Biochemist: The target is a bacterial RelE-family toxin, and the binder is a nanobody.

Target: MNMKVVYSEVVESFIQKINSNDSGRLARTKEFFESYGFQIGPKYIKKIRESLWELRTGKIRLFLYIKGNIAFGVHILYKKSQKLPKKDIKLAVKRSETI

Starting nanobody: QVQLQESGGGLVQAGGSLRLSCAASGRTSSILNMGWYRQAPGKEREFVATIRVDGSTKYADSVKGRFTISRDNAKNTVYLQMNSLKPEDTAVYYCAALLFGRDTSRTLTESNAQYWGQGTQVTVSS

In silico complex, binder last:
């Protein structure tokens, strides 16, 4: 199942600032999701709410708004705790409103 | 930053076909829309075709039914298949791109394109 991930400029800017090990791991996980879609399993991809998902790789959490086979990366963060902060979920929802 | 490189232009007789390619390189993960514009000598640059990341397309009336835009997301490449070419299709063809900003509802226009290729010449002789 083929997906296409598109990063917002905000997400792209974050990725440019992180270390190469983390950005490399994210790139590989993104490619894994693009090739296999949701079959990659809940270790890597988890539903947050309607159309909004979290792609997970190491400490990085990437919020994807998924419409058809297109996944729009709208927000990204380093996870500091077991649960995603409510503020980051709200921000991802707000950024997804124009998709 | 994104670089766009067109290829596939050339000289062709009226009624013939050409296929243009536009390869995107650099930070291509943010590209939302790509399209083609053309400029004939002494004329303003005009819209030809656009394609969104979801595959939806739009065409100028002058090329509908003759030109087909397509997109290979894996290669970050957009194609323009040009059939039934006419002398009035003679122009420099430019590839343009619009990135995913905060407002994804925007459609690619000449004024909002963020990146342009250098162009490829298409010449249709009778």
């Amino acid at each position: 199942m083929n997906m296409k991930v598109v990063y917002s400029e905000v997400v792209e800017s974050f990725i440019q600032k992180i270390n190469s090990n983390d950005s490399g791991r994210l790139a590989r996980t993104k490619e894994f999701f693009e090739s296999y879609g949701f079959q990659i399993g809940p270790k890597y991809i988890k539903k947050i709410r309607e159309s909004l998902w979290e792609l997970r790789t190491g400490k990085i959490r990437l919020f994807l708004y998924i419409k058809g086979n297109i996944a729009f990366g709208v927000h990204i963060l380093y996870k500091k705790s077991q649960k995603l902060p409510k503020k980051d979920i709200k921000l991802a929802v707000k950024r997804s409103e124009t998709i | 930053q994104v670089q766009l490189q067109e290829s596939g232009g050339g000289l062709v007789q009226a009624g013939g076909s050409l296929r243009l390619s536009c390869a995107a390189s650099g930070r291509t993960s943010s590209i939302l829309n790509m399209g083609w514009y053309r400029q004939a000598p002494g004329k303003e640059r005009e819209f030809v075709a656009t394609i969104r990341v979801d595959g939806s397309t739009k065409y100028a009336d002058s090329v509908k039914g003759r030109f087909t835009i397509s997109r290979d997301n894996a290669k970050n490449t957009v194609y323009l298949q040009m059939n039934s070419l006419k002398p009035e299709d003679t122009a420099v063809y430019y590839c343009a791109a619009l990135l995913f900003g905060r407002d994804t509802s925007r459609t690619l226009t000449e004024s909002n394109a963020q990146y342009w290729g250098q162009g490829t010449q298409v010449t249709v002789s009778s």

Where is the site?

Structural biologist: It centres on the target's Lys4 to Tyr7 strand, with a second strand and nearby helices. All structures and binding outcomes here are computed rather than measured. Numbering is sequential along each chain, not by an antibody scheme.

Biochemist: Each step mutates the best design so far, the parent sequence. Would Ser30 to His, in CDR1, make the binder better?

Structural biologist: Probably not; it looks far worse. Ser30 hydrogen-bonds to the backbone of target Tyr7, and with histidine no reliable binding arrangement emerges. A ring may not fit where a small hydroxyl approaches the strand.

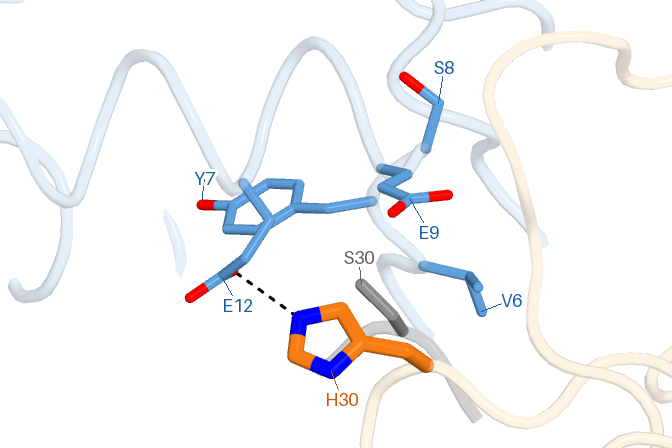
Ser30 to His near target Tyr7, Ser8 and Glu9, with the old side chain gray, the new one orange and target residues blue. Only one of the repeated predictions is pictured each time, with dashes for its possible hydrogen bonds; the discussion ignores those that don't recur across predictions.

Biochemist: Is Arg27 to Thr, also in CDR1, better, worse or the same?

Structural biologist: Far worse, by prediction. Arg27 forms a salt bridge with target Glu12 and rests against Gln16, whereas the variant cannot be placed with confidence. Threonine lacks the charge, and probably the reach, to engage that helix.

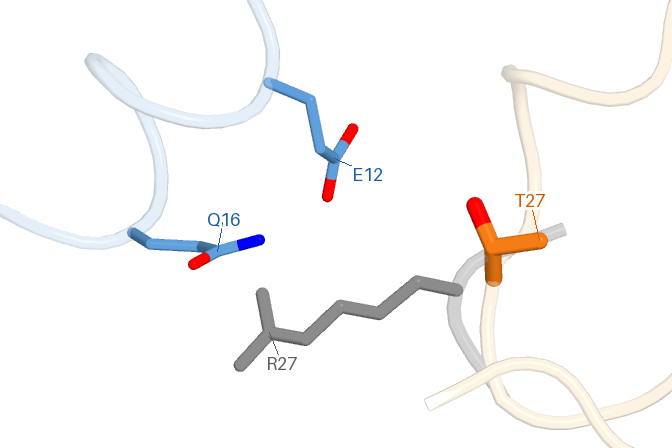
Arg27 to Thr, overlaid on the parent's pose, with target Glu12 and Gln16.

Biochemist: What is your verdict on Leu99 to Tyr in CDR3: a help, a hindrance or neither?

Structural biologist: A predicted hindrance. Both side chains lie against target Glu9, so the contacts do not explain the loss.

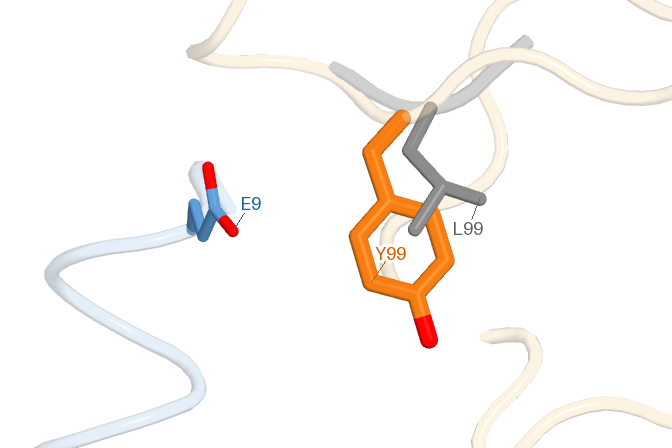
Leu99 to Tyr beside target Glu9.

Biochemist: Does Asp54 to Glu, in CDR2, improve affinity?

Structural biologist: Yes, predicted affinity improves. Glutamate keeps the charge and adds one carbon, but either residue only grazes target Ile70, leaving the reason unclear. Glu54 joins the parent sequence.

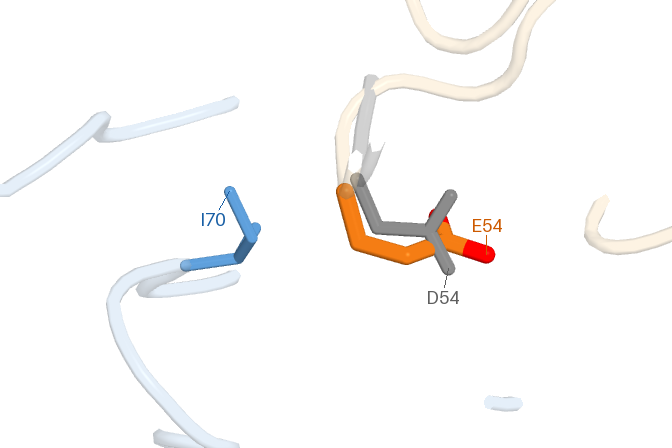
Asp54 to Glu beside target Ile70.

Biochemist: Would Ser30 to Leu together with Val53 to Tyr make the binder better?

Structural biologist: Probably not; the pair looks far worse, with no convincing complex. Leucine cannot make serine's side-chain hydrogen bond to target Tyr7. In CDR2, Val53 sits against target Ile70 and Phe72, where tyrosine may be too bulky. Either mutation could be responsible.

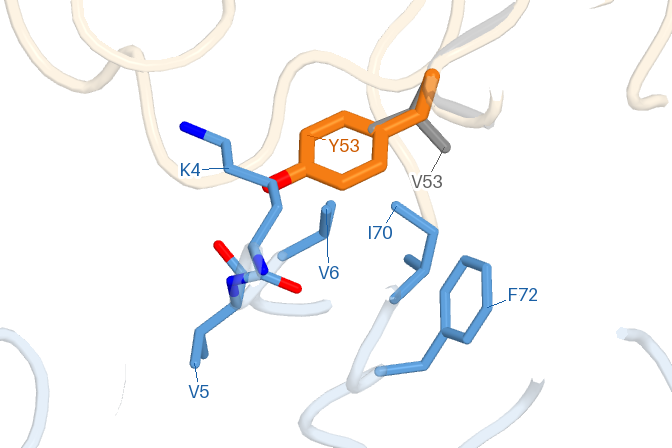
Val53 to Tyr, overlaid on the parent's pose, with target Val6, Ile70 and Phe72.

Biochemist: Is Gly101 to Ser, in CDR3, better, worse or the same as the parent sequence?

Structural biologist: About the same in the prediction. Glycine skims target Glu9, and serine skims Ser8 and Glu9. Elsewhere, binder Leu99 gains contact with target Glu9, and binder Thr104 with target Phe72 and Ile99, while binder Phe100 loses that Ile99. These shifts may cancel out, and the mutation is not carried forward.

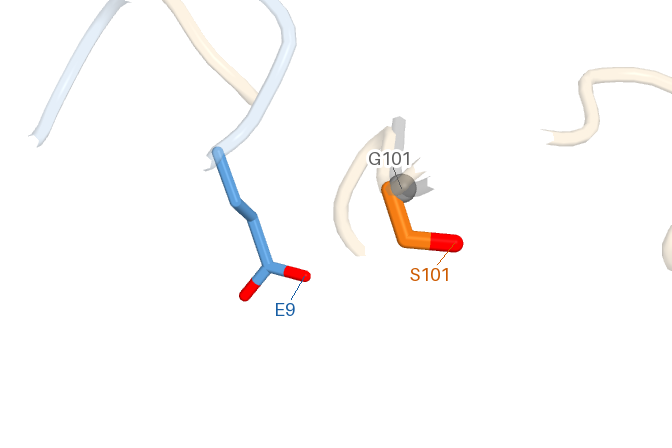
Gly101 to Ser beside target Glu9.

Biochemist: Is Phe100 to Leu, in the same loop, a help, a hindrance or neither?

Structural biologist: A hindrance, as modelled. Phe100 spreads across target Val6, Tyr7, Ser8, Phe72, Val74 and Ile99. Leucine keeps the backbone hydrogen bond to target Glu9 but loses Tyr7, Val74 and Ile99. It seems too small to cover this largely hydrophobic patch.

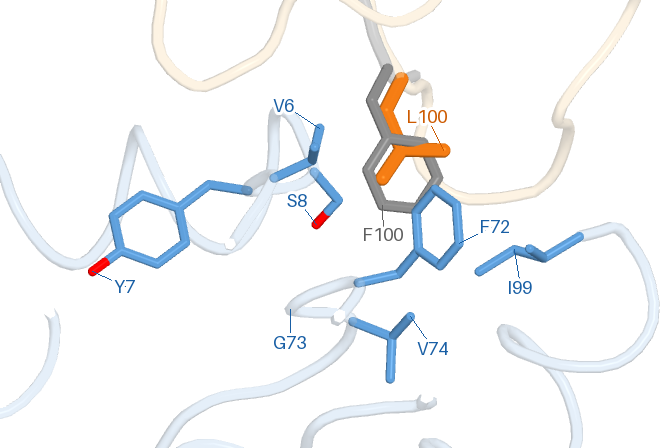
Phe100 to Leu among target Val6, Tyr7, Phe72, Val74 and Ile99.

Biochemist: Does Leu32 to Val, in CDR1, improve affinity?

Structural biologist: No, predicted affinity drops sharply. Leu32 presses against target Phe72, which the shorter valine hardly reaches. Binder Leu99 gains contact with target Glu9, but that apparently cannot replace the hydrophobic packing.

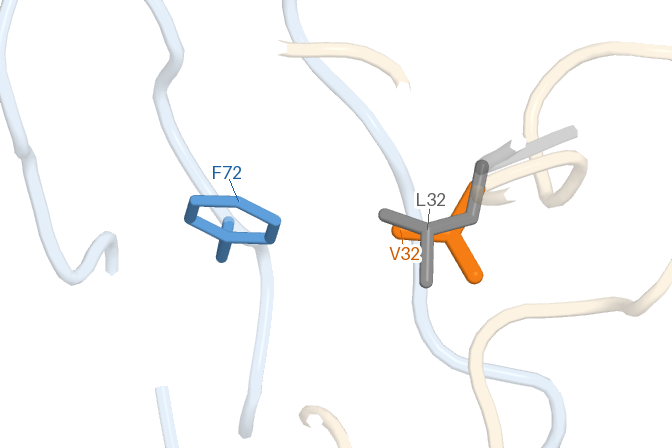
Leu32 to Val beside target Phe72.

Biochemist: Would Ser29 to Met, in CDR1, make the binder better?

Structural biologist: Probably not; it looks far worse. Ser29 lies against target Tyr7, and their backbones share a hydrogen bond. The variant has no dependable pose. Methionine has the same backbone groups, but its long side chain may prevent the close approach they need.

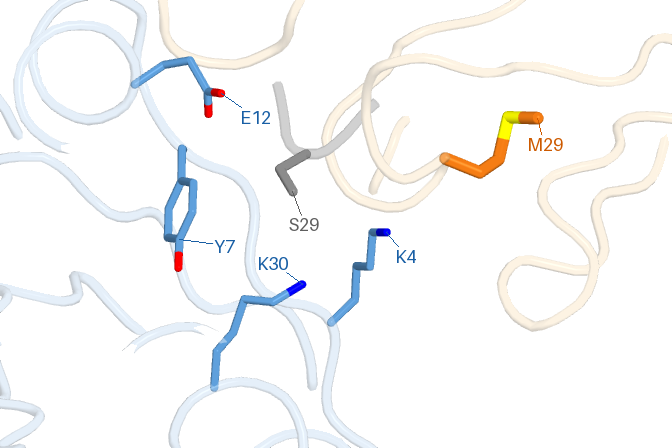
Ser29 to Met, overlaid on the parent's pose, with target Lys4, Tyr7, Glu12 and Lys30.

Biochemist: Is Ser30 to Trp with Phe100 to Leu better, worse or the same?

Structural biologist: Predicted to be far worse, with no trustworthy placement. The pair removes both the hydroxyl that bonds to target Tyr7 and the ring that spans the patch around target Phe72. Leu100 is already unfavorable alone, and tryptophan plausibly adds crowding.

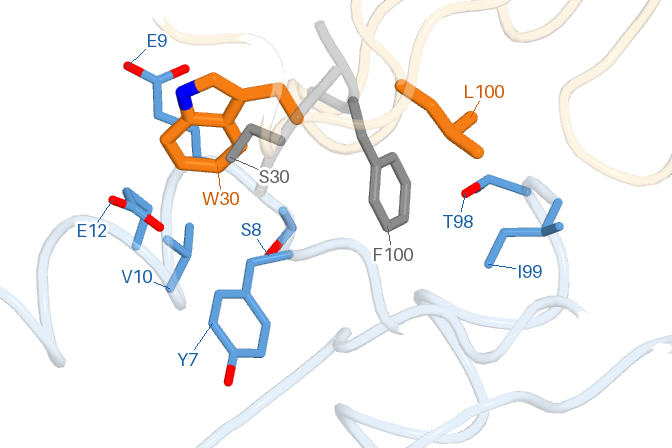
Phe100 to Leu and Ser30 to Trp, with target Tyr7, Ser8, Glu9, Glu12 and Ile99.

Biochemist: And your verdict on Ser30 to Tyr alone?

Structural biologist: A large predicted hindrance. Again the model finds no settled complex. Tyrosine has a hydroxyl, but at the far end of a ring, probably too distant to reproduce serine's bond to the backbone of target Tyr7.

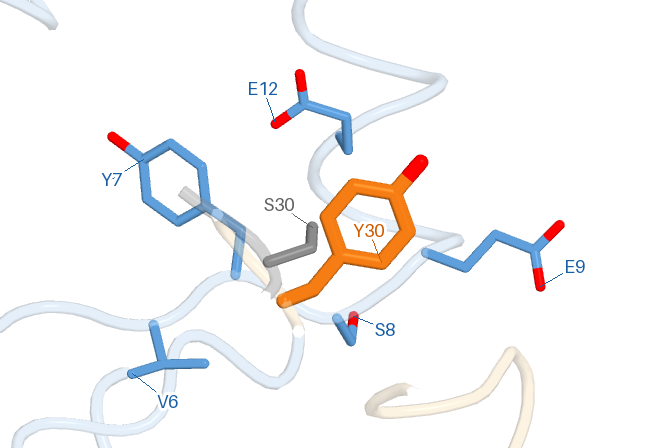
Ser30 to Tyr near target Tyr7, Ser8 and Glu9.

Biochemist: Does Phe100 to Ile improve affinity?

Structural biologist: No, expected affinity falls steeply. Phenylalanine's broad contact around target Val6, Phe72 and Val74 gives way to an uncertain pose. Like leucine, isoleucine lacks the ring, and its branch next to the backbone may also disturb the hydrogen bond to target Glu9.

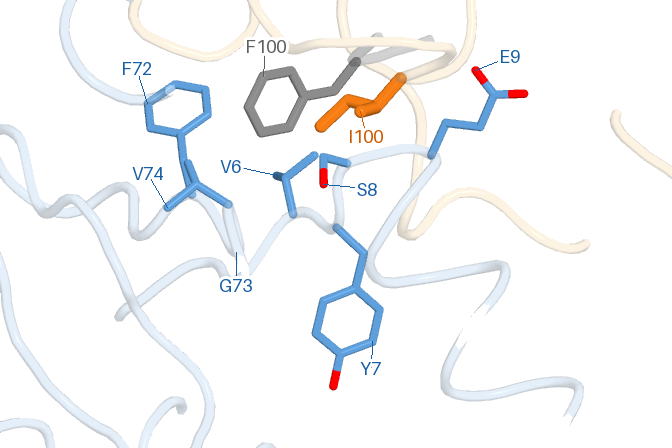
Phe100 to Ile among target Val6, Glu9, Phe72 and Val74.

Biochemist: Would Ile31 to Leu in CDR1, with Arg102 to Phe in CDR3, make the binder better?

Structural biologist: Probably, yes. Residue 31 only brushes target Val6 either way. Arg102, however, puts a positive charge near target Arg95. Phenylalanine removes that likely repulsion, settles against target Ser8, Val10, Val74 and Arg95, and makes a backbone hydrogen bond to Thr98. Binder Ser29 also gains a hydrogen bond to target Glu12, and binder Leu99 a contact with Glu9. The contacts point to position 102, though neither mutation is tested alone. Both enter the parent sequence.

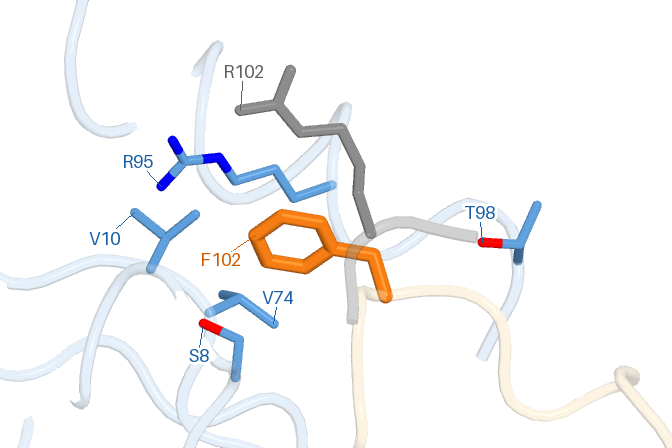
Arg102 to Phe among target Ser8, Val10, Val74, Arg95 and Thr98.

Biochemist: Is Phe102 to Trp better, worse or the same?

Structural biologist: Far worse, the prediction says. Tryptophan contacts target Arg95 and Thr98 and keeps the backbone hydrogen bond, but loses Ser8, Val10 and Val74. The larger ring probably cannot sit in the same space. New contacts from binder Val53 to target Val6 and binder Gln114 to target Glu9 do not compensate.

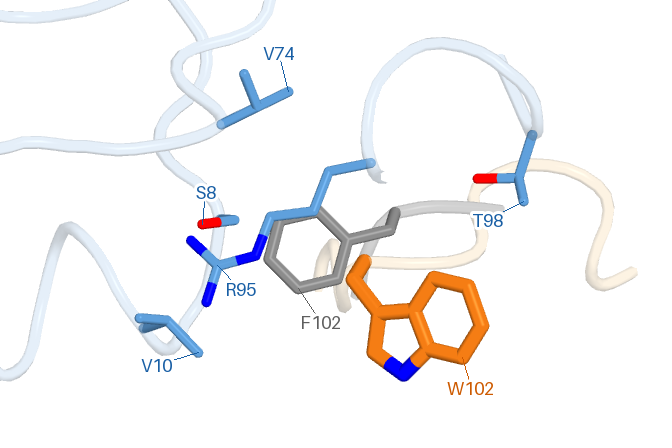
Phe102 to Trp among target Ser8, Val10, Val74, Arg95 and Thr98.

Biochemist: On the current parent sequence, is Gly101 to Ser a help, a hindrance or neither?

Structural biologist: A large help, as computed. Serine now rests against target Glu9, which glycine hardly meets, and binder framework residue Asn76 gains a hydrogen bond to target Lys4. The same mutation is neutral in the earlier step, so context matters. Perhaps, with Phe102 next door, the less flexible serine steadies a useful loop shape. Ser101 is kept.

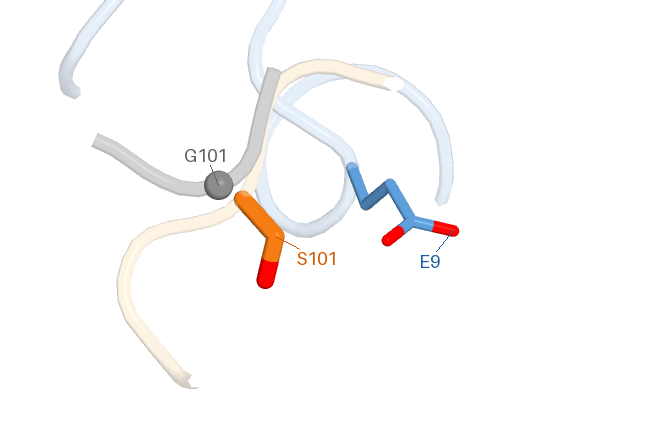
Gly101 to Ser next to target Glu9.

Biochemist: Does Phe102 to Asp with Arg106 to Tyr, both in CDR3, improve affinity?

Structural biologist: No, predicted affinity drops a long way. Asp102 forms a salt bridge with target Arg95 and still touches Val10, but loses Ser8 and Val74. Arg106 hydrogen-bonds to the backbone and side chain of target Thr98, whereas tyrosine only grazes Thr98 and Ile99. Binder Ser29 also loses its packing against target Tyr7. The blame cannot be divided, but the new charge pair does not rescue the design.

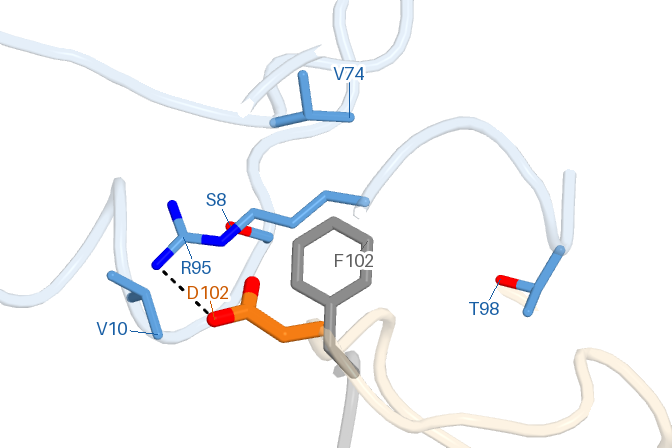
Phe102 to Asp among target Ser8, Val10, Val74, Arg95 and Thr98.

Biochemist: Which design is best overall?

Structural biologist: The one carrying Ile31 to Leu, Asp54 to Glu, Gly101 to Ser and Arg102 to Phe. It is predicted to bind far better than the start, with a confidently modelled interface.

Final nanobody: QVQLQESGGGLVQAGGSLRLSCAASGRTSSLLNMGWYRQAPGKEREFVATIRVEGSTKYADSVKGRFTISRDNAKNTVYLQMNSLKPEDTAVYYCAALLFSFDTSRTLTESNAQYWGQGTQVTVSS

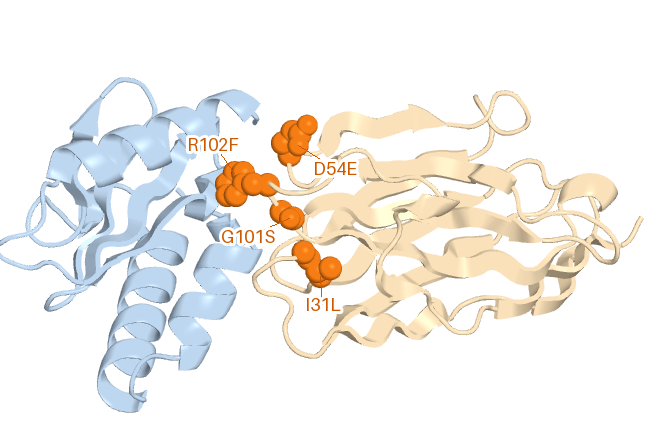
The whole final complex, with the target pale blue, the binder pale orange and side chains that differ from the start as orange spheres.

Biochemist: What does this target want from a binder?

Structural biologist: In CDR1, the predictions favor small serines at 29 and 30, hydrogen-bonded to target Tyr7, a long arginine at 27 reaching the helix at target Gln16, and leucine at 32 to reach target Phe72. In CDR3, they favor phenylalanine at both 100 and 102, covering the hydrophobic surface around target Val6, Val10, Phe72 and Val74, with serine between them once Phe102 is present. The best design also keeps Val53 against target Ile70 and Phe72, and Arg106 bonded to target Thr98, though neither is tested alone.

They argue against bulk at binder positions 29 and 30, shorter side chains at 27 and 32, tyrosine at 99, aliphatic replacements at 100 and a larger ring at 102.